User: A phenylalanine on a strand of my target, a DUF4286 family protein from Flavobacteriales, lies against both chains of an antibody Fv. How is it held?

Target: MILYNVTINIDDEVHDEWLSWMKEVHIPDVMNTGYFVENKICKILAESEGGVSYSIQYLCKSMDELENYQKEHAPRLQKEHTDKYAGRFAAFRTLLEVVHKQDK

Starting Fv: VH: QVQLVQSGAEVKKPGASVKVSCKASGYTFTSYNIHWVRQAPGQGLEWMGYINPGNGNTNYHQNFKDRVTMTRDTSISTAYMELSRLRSDDTAVYYCARSLFFGIIFTYLDPWGQGTTVTVSS VL: DIVMSQSPSSLSASVGDRVTITCKSSQSSSIYIQVENSLAWYQQKPGKSPKLLIYWNAKRASGVPDRFSGSGSGTDFTLTISSLQPEDFATYYCQQAGLEVTFGQGTKLEIK

Here is the predicted structure of the unmutated complex.
């Protein structure tokens, strides 16, 4: 399993609107591509120099499916976010391999 | 205010070791990585590695991994960098810096310590 | 092995000038790290430690004047000083975030 993680800092002035739009529009648009089986959005509790930081996690079954997402959908979906919030956010994307999970 | 205060200048002979200290104040020491960066006279910035003060884990640049040891003492909020088998080309100013931590892998350096001059001469 | 190349290596400018410094990465990013707005810029005056100016390509650190701006994406990044002040004569370094920290070689900005 591959975890596609987006770390984002969003300006305070647009935070509430952005969070609602993320939950109601943008995250569903990403999930509706069919390439991700799970999403989680977490507020980062660590101290920052301003704005509010989040980890937005999308779980994918394989690198091949993620590469297809990146070719087929990522430019459009990243543009959707940038067109709306340019100058109000910064983002850092990482790919992680899930090596262990334990529930209880 | 967030501050990093380093130990004073050192003069060493080739083959010796040097240990530089970096005392943190104004924030939770164990929550942010401490990086070490050096600058030889007239040269640019060279990243040496970091320590996680919370658990003591380190990541060293390949060029230094055989000679550098980074440690910390959480009871006095102090990080240390020790460089062994000194050569004349280790003459530099050595800086500690705190990472700004956002997310899993995210490293920008603020603040920096004032620097510690290490001179290695025969 | 990521190499950050700054251009120019040095430049002379007058107070009031608009100056631009560029930084280029040797690779766009690894498949494991896709960075957007991940670049930082530092200012260093002689005998002083570096100071963070810009992070996430374009976000100014606390207390940094708005004449400093950053831009760019992919492998090509710029730092712009819109109206140069006497205190801006210094060496400037770019840095890309990643698994390891990598600095550009520096750009020395001198008074002319």
């Amino acid at each position: 399993m591959i975890l596609y993680n987006v770390t984002i800092n969003i300006d305070d002035e647009v935070h509430d609107e952005w969070l609602s739009w993320m939950k109601e529009v943008h995250i569903p648009d990403v999930m509706n591509t069919g390439y991700f089986v799970e999403n989680k959005i977490c507020k980062i509790l660590a101290e920052s120099e301003g704005g509010v930081s989040y980890s937005i996690q999308y779980l994918c079954k394989s690198m091949d499916e993620l590469e297809n997402y990146q070719k087929e959908h990522a430019p459009r979906l990243q543009k959707e976010h940038t067109d709306k919030y340019a100058g109000r956010f910064a983002a850092f994307r990482t790919l992680l391999e899930v090596v262990h999970k334990q529930d209880k | 205010q967030v501050q990093l205060v380093q130990s004073g200048a050192e003069v060493k002979k080739p083959g010796a070791s040097v240990k530089v200290s970096c005392k943190a104040s104004g924030y939770t020491f164990t929550s942010y990585n401490i990086h070490w960066v050096r600058q030889a006279p007239g040269q640019g910035l060279e990243w040496m590695g970091y320590i996680n003060p919370g658990n003591g884990n380190t990541n060293y640049h390949q060029n230094f991994k055989d000679r550098v040891t980074m440690t910390r003492d959480t009871s006095i909020s102090t990080a240390y960098m020790e460089l062994s088998r000194l050569r004349s080309d280790d003459t530099a100013v050595y800086y500690c810096a705190r990472s700004l931590f956002f997310g899993i892998i995210f490293t920008y350096l603020d603040p920096w310590g004032q620097g510690t001059t290490v001179t290695v001469s025969s | 092995d990521i190499v950050m190349s700054q251009s120019p290596s040095s430049l002379s400018a007058s107070v009031g000038d608009r100056v631009t410094i560029t930084c280029k990465s040797s690779q766009s990013s690894s498949i494991y790290i896709q960075v957007e707005n991940s670049l930082a810029w530092y200012q260093q005056k002689p005998g002083k430690s570096p100071k963070l100016l810009i992070y996430w390509n374009a976000k100014r650190a606390s207390g940094v004047p708005d004449r400093f701006s950053g831009s760019g994406s992919g492998t090509d990044f710029t730092l712009t000083i819109s109206s140069l002040q006497p205190e801006d004569f210094a060496t400037y370094y770019c840095q890309q975030a990643g698994l390891e920290v990598t600095f550009g070689q520096g750009t020395k900005l001198e008074i002319k």

Reply: That residue, Phe92, meets heavy Ile105 and Phe106 in CDR-H3 and light Ile33 and Val35 in CDR-L1. The light loop also forms backbone hydrogen bonds along the same strand. All structures here come from modelling, and the effects on binding are computed from them rather than measured. Numbering is sequential along each chain, and residues not marked heavy or light belong to the target.

User: Heavy Gly103 in CDR-H3 only grazes Thr7. What does changing it to Phe do?

Reply: Predicted binding is stronger, and this mutant becomes the working design. The pose shifts, and the ring settles against Thr7, Ile44 and Ser53 while its loop neighbours gain contacts. Either the added packing or the repositioning could be responsible.

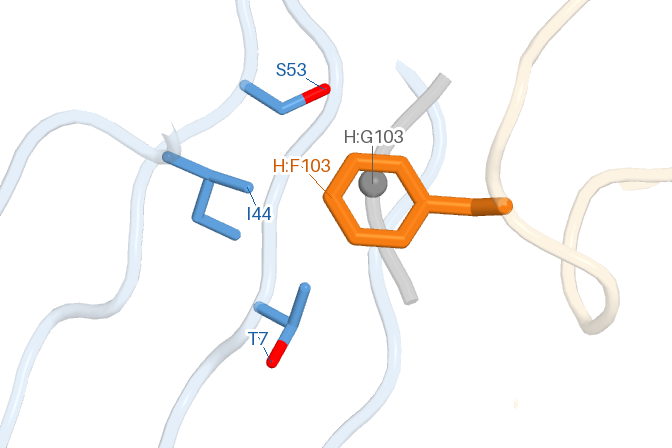
Heavy Gly103 to Phe, with the old binder laid onto the new pose, shows the old residue in gray, the new in orange, and target Thr7, Ile44 and Ser53 in blue. Dashes in these pictures mark polar contacts in a single prediction; some don't hold up in repeat predictions, and the text doesn't count them.

User: Heavy Tyr108, in the same loop, brushes Ala90. What about Phe?

Reply: That change is expected to hurt. Phe finds no lasting contact with the target, though so marginal a loss hardly explains the result.

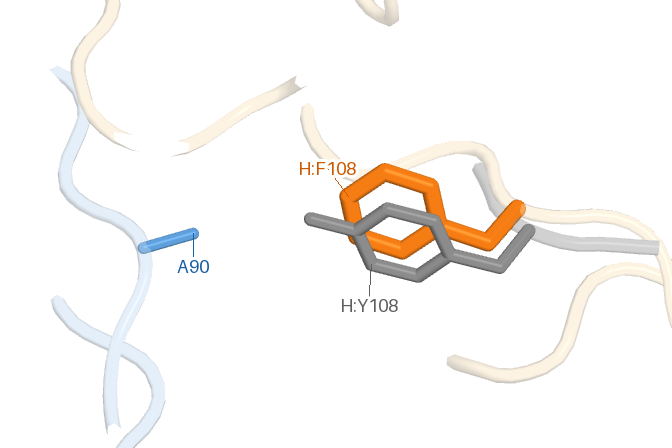
Heavy Tyr108 to Phe is shown with target Ala90.

User: And heavy Phe103 to Tyr, where the ring lies against Thr7, Ile44 and Ser53?

Reply: This mutant is a poorer predicted binder than the working design. Tyr only skims Ile44 and Ser53, and heavy Phe102 and Phe106 lose packing. The added hydroxyl may keep the ring from seating.

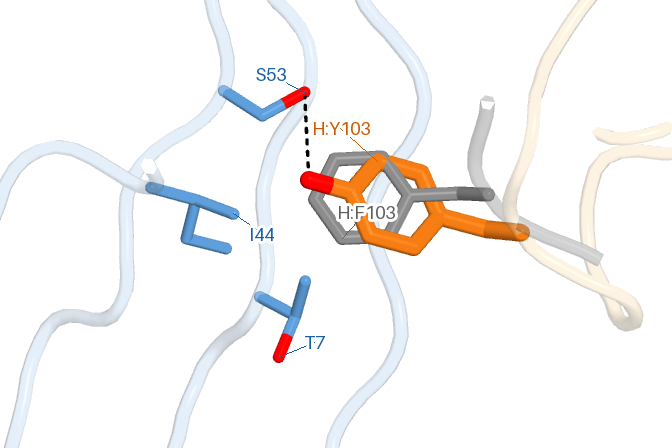
Heavy Phe103 to Tyr is shown with target Thr7, Ile44 and Ser53.

User: Heavy Phe101 in CDR-H3 rests on Asn9, Glu49 and Gly50. How does Met fare?

Reply: It is predicted to bind more weakly. Met holds no steady contact, and light Ile33 and Val35 come off Phe92. A flexible chain probably covers this surface less well than a flat ring.

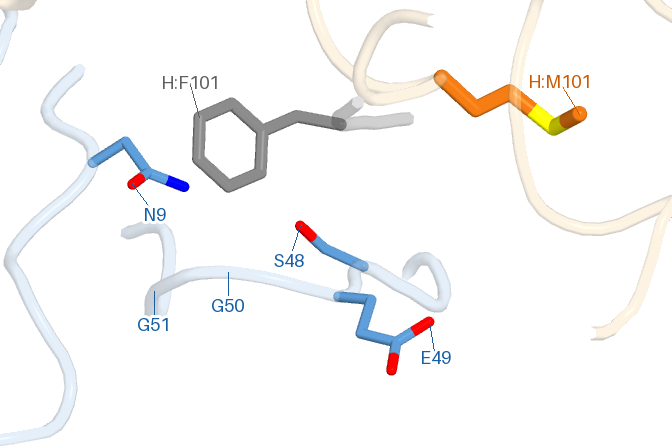
Heavy Phe101 to Met appears beside target Asn9 and Ser48 through Gly51.

User: Light Glu36 in CDR-L1 has a salt bridge to Arg93, a hydrogen bond to Thr82, packing with Phe89 and a backbone bond to Ala91. What if it becomes Met?

Reply: Predicted binding is weaker. Of those contacts, only the backbone bond survives. Met has similar reach but no carboxylate, so the lost polar pairings are the likely cost.

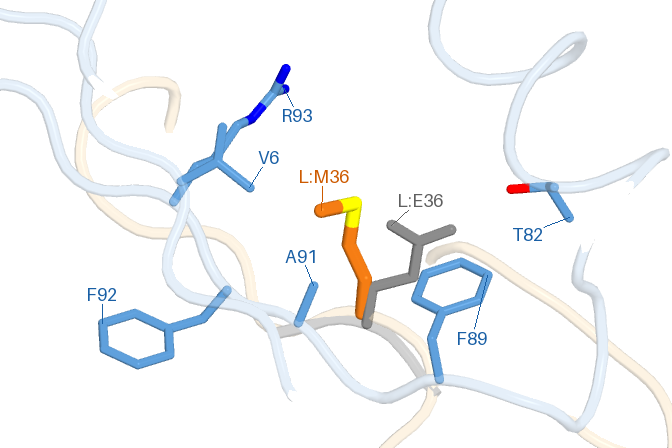
Light Glu36 to Met appears with target Thr82, Phe89, Ala91 and Arg93.

User: Light Ala58 in CDR-L2 just reaches Gly87. What happens with Ser?

Reply: Ser is expected to hurt. It touches Ala86 and Gly87 only faintly, while light Ile33 and Val35 lose Phe92 and heavy Phe101 loses Gly50. The local contacts offer no clear cause.

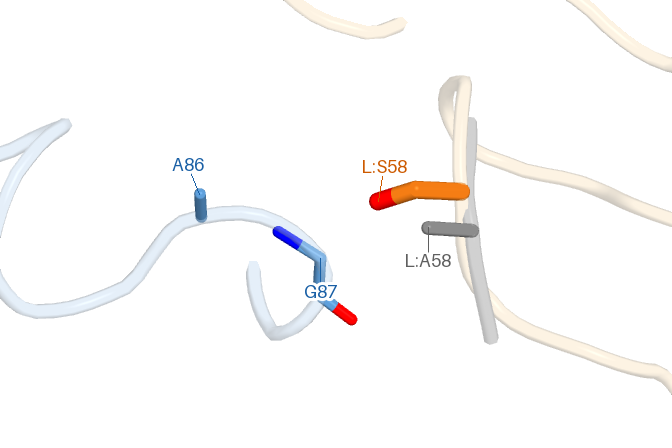
Light Ala58 to Ser is drawn with target Ala86 and Gly87.

User: Light Asn37 in CDR-L1 leans on Phe89. What about Gly?

Reply: The mutant is a better predicted binder and becomes the working design. Gly barely meets Phe89 and Ala90, but light Tyr32 gains packing with Met63 and light Gln34 a hydrogen bond to Gln78. Glycine's backbone freedom may let the loop settle better, although heavy Arg98 loses a salt bridge to Glu49.

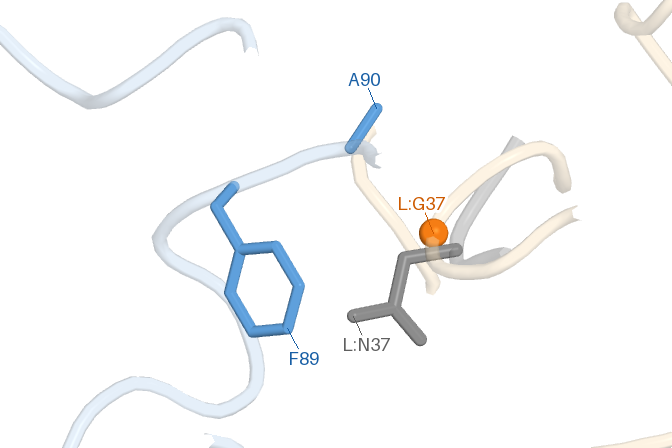
Light Asn37 to Gly is drawn with target Phe89 and Ala90.

User: Light Trp56 in CDR-L2 hydrogen-bonds to Asn9 and covers Ile10, Asp11 and Gly87 through Ala90. How does Ile compare?

Reply: It gives a poorer predicted binder. Ile keeps only Phe89 and Ala90, and light Lys59 loses its salt bridge to Glu13. It apparently cannot replace the indole's broad face and hydrogen-bond donor.

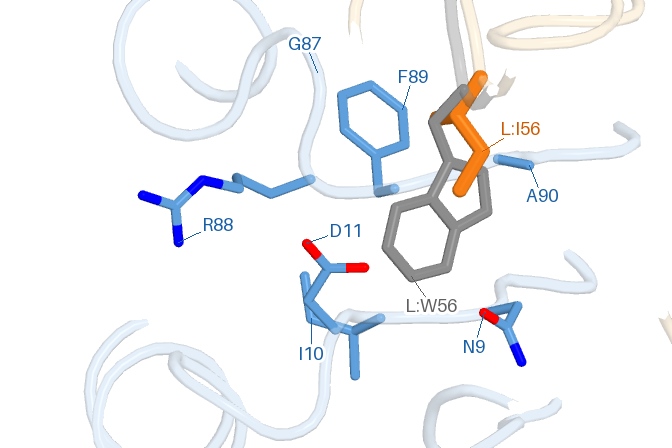
Light Trp56 to Ile is shown with target Asn9 through Asp11 and Gly87 through Ala90.

User: Heavy Phe103 now contacts Ile44 and Ser53. What if it returns to Gly?

Reply: Predicted binding is about the same, and the working design keeps Phe. Gly makes no stable contact, but heavy Ser31 bonds to Glu47 and heavy Arg98 regains Glu49, perhaps compensating. The ring's earlier advantage seems to depend on its surroundings.

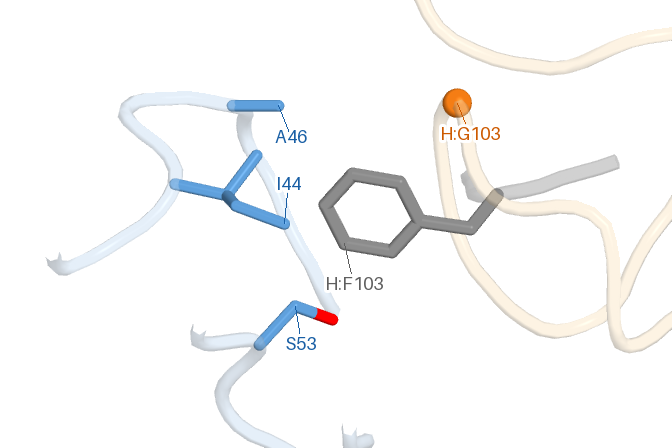
Heavy Phe103 to Gly is shown with target Ile44, Ala46 and Ser53.

User: Light Gly37 has only glancing contact with Phe89 and Ala90. What does Ala do there?

Reply: The change is expected to hurt. Ala sits against Ala90, but the loop gives up the Met63 and Gln78 contacts that came with Gly. Even a methyl group may restrict its shape.

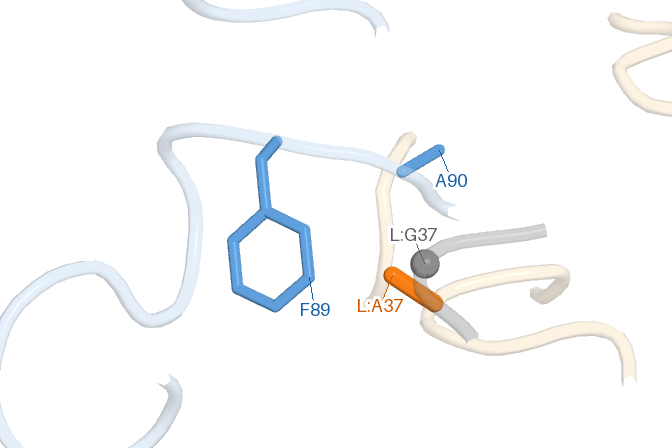
Light Gly37 to Ala appears beside target Phe89 and Ala90.

User: Light Tyr32 in CDR-L1 lies on Met63 and pairs its backbone with Leu95. What about Gly?

Reply: Predicted binding is far weaker. Gly merely brushes Arg93, Thr94 and Leu95, without the backbone bond. Light Ile31 also loses Met63, and light Ile33 and Val35 lose Phe92, suggesting that the tyrosine holds much of the loop in place.

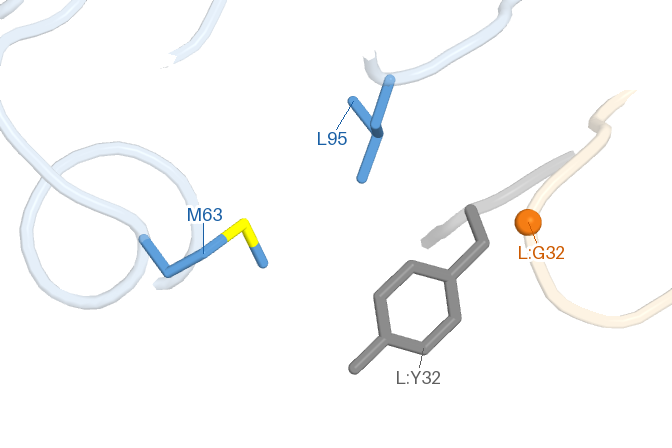
Light Tyr32 to Gly appears beside target Met63 and Leu95.

User: Its neighbour, light Ile33, presses on Phe92. And if it becomes Val?

Reply: Little difference is predicted, so Ile stays. Val still reaches Phe92, and either branched hydrophobic side chain seems sufficient.

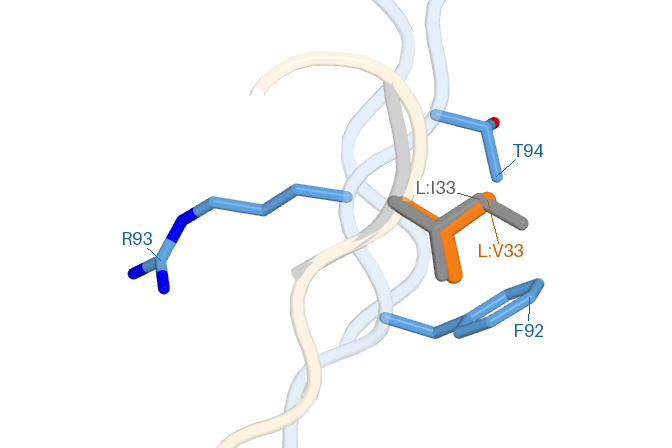
Light Ile33 to Val is drawn with target Phe92, Arg93 and Thr94.

User: What of light Gly37 to Val, at the position that skims Phe89 and Ala90?

Reply: This mutant is predicted to bind more weakly. Val has no consistent target contact, and light Ile31 loses Met63 and Gln70. With Asn, Ala and Val all behind Gly, the loop probably fits best without a side chain here.

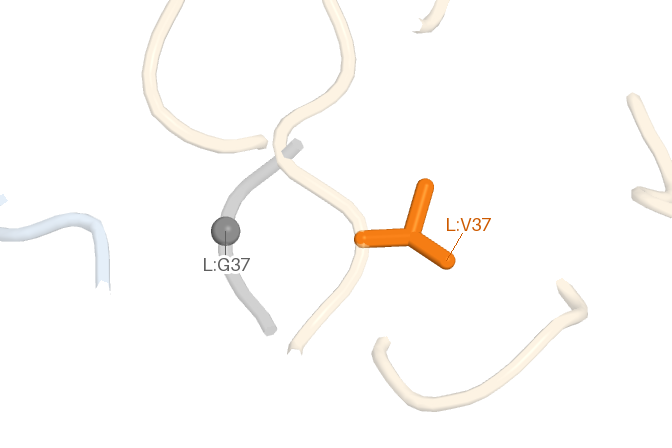
Light Gly37 to Val is shown with the old binder laid onto the new pose and no target residue near enough to draw.

User: Heavy Phe101 currently rests on Gly50. How does Tyr fare?

Reply: Predicted binding is essentially unchanged, and Phe stays. Tyr lies against Asn9, Ser48 and Ser53 and hydrogen-bonds to Ser53, while heavy Phe106 and light Ile31 lose contacts. The gains and losses may cancel, with either ring suiting the position.

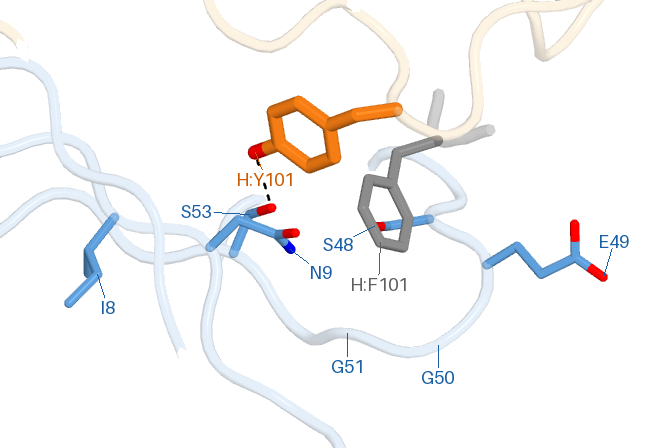
Heavy Phe101 to Tyr is shown with target Asn9, Ser48, Gly50 and Ser53.

User: Heavy Leu100 in CDR-H3 has no lasting contact with the target. What happens with Lys?

Reply: The mutant is predicted to bind more tightly and becomes the working design. Lys forms both a salt bridge and a backbone hydrogen bond with Glu49, while heavy Ser31 and Tyr32 engage Glu47. A positive charge likely suits this acidic target loop and draws it toward the heavy chain.

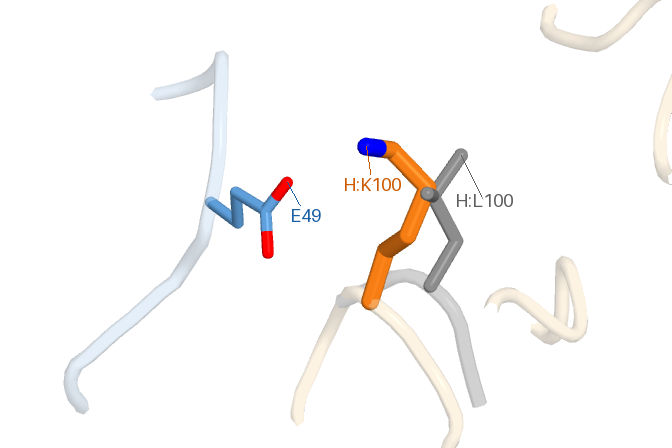
Heavy Leu100 to Lys appears with target Glu49.

User: Next door, heavy Phe101 now covers Asn9, Ser48, Glu49 and Gly51. What does Lys do there?

Reply: It is expected to hurt. Lys only grazes Glu47, and heavy Ser31 and Tyr32 lose packing against that loop. As with Met, the missing ring is the probable cause, despite the acidic residues nearby.

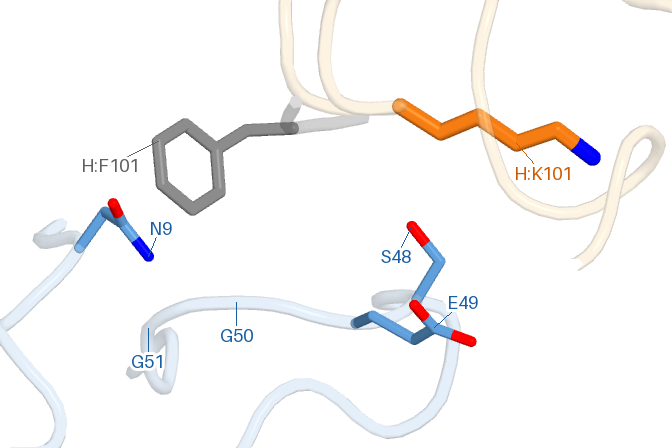
Heavy Phe101 to Lys appears with target Asn9 and Ser48 through Gly51.

User: Heavy Ser31 in CDR-H1 touches Glu47 and hydrogen-bonds to it. What about Asp?

Reply: Predicted binding is weaker. Asp keeps no steady contact, plausibly because it replaces a hydrogen-bond donor with a charge that repels Glu47.

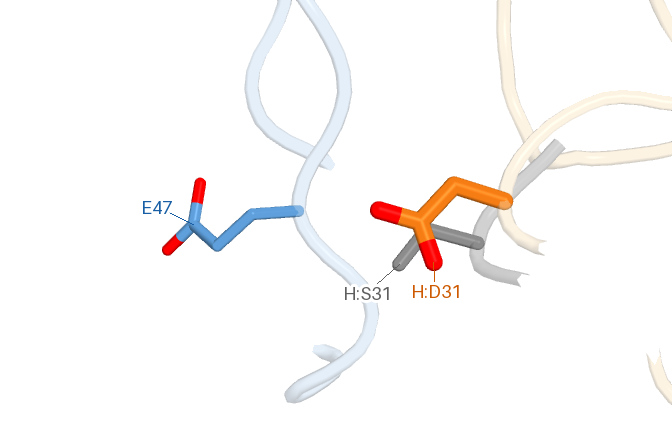
Heavy Ser31 to Asp is drawn with target Glu47.

User: Which design comes out best, and what does this target want?

Reply: The best carries heavy Gly103 to Phe, light Asn37 to Gly and heavy Leu100 to Lys. It is a far better predicted binder than the starting Fv, and its interface is modelled with confidence.

Its sequence: VH: QVQLVQSGAEVKKPGASVKVSCKASGYTFTSYNIHWVRQAPGQGLEWMGYINPGNGNTNYHQNFKDRVTMTRDTSISTAYMELSRLRSDDTAVYYCARSKFFFIIFTYLDPWGQGTTVTVSS VL: DIVMSQSPSSLSASVGDRVTITCKSSQSSSIYIQVEGSLAWYQQKPGKSPKLLIYWNAKRASGVPDRFSGSGSGTDFTLTISSLQPEDFATYYCQQAGLEVTFGQGTKLEIK

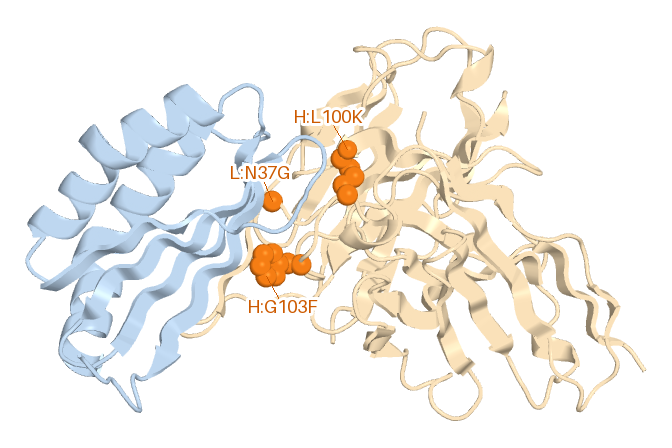
The whole complex shows the target in pale blue and the binder in pale orange, with side chains that differ from the start as orange spheres.

The predictions favor a CDR-L1 that pairs its backbone with Ala91, Arg93 and Leu95 while hydrophobic side chains from both chains surround Phe92. Within that loop, they favor Tyr at light 32, Ile or Val at light 33, Glu facing Arg93 at light 36, and Gly at light 37. Nearby, light Trp56 supplies a broad ring and a hydrogen bond to Asn9.

Against the acidic loop bearing Glu47 and Glu49, they favor Lys at heavy 100, an aromatic ring at heavy 101 and a small hydrogen-bond donor at heavy 31. Phe at heavy 103 fits against Ile44, though its advantage over Gly depends on context.

They argue most strongly against stripping the side chain from light Tyr32. They also disfavor shrinking light Trp56, neutralizing light Glu36, adding a side chain at light 37, putting a flexible chain at heavy 101 or placing an acid opposite Glu47. Even a single hydroxyl is expected to hurt when added to heavy Phe103 or light Ala58, or removed from heavy Tyr108.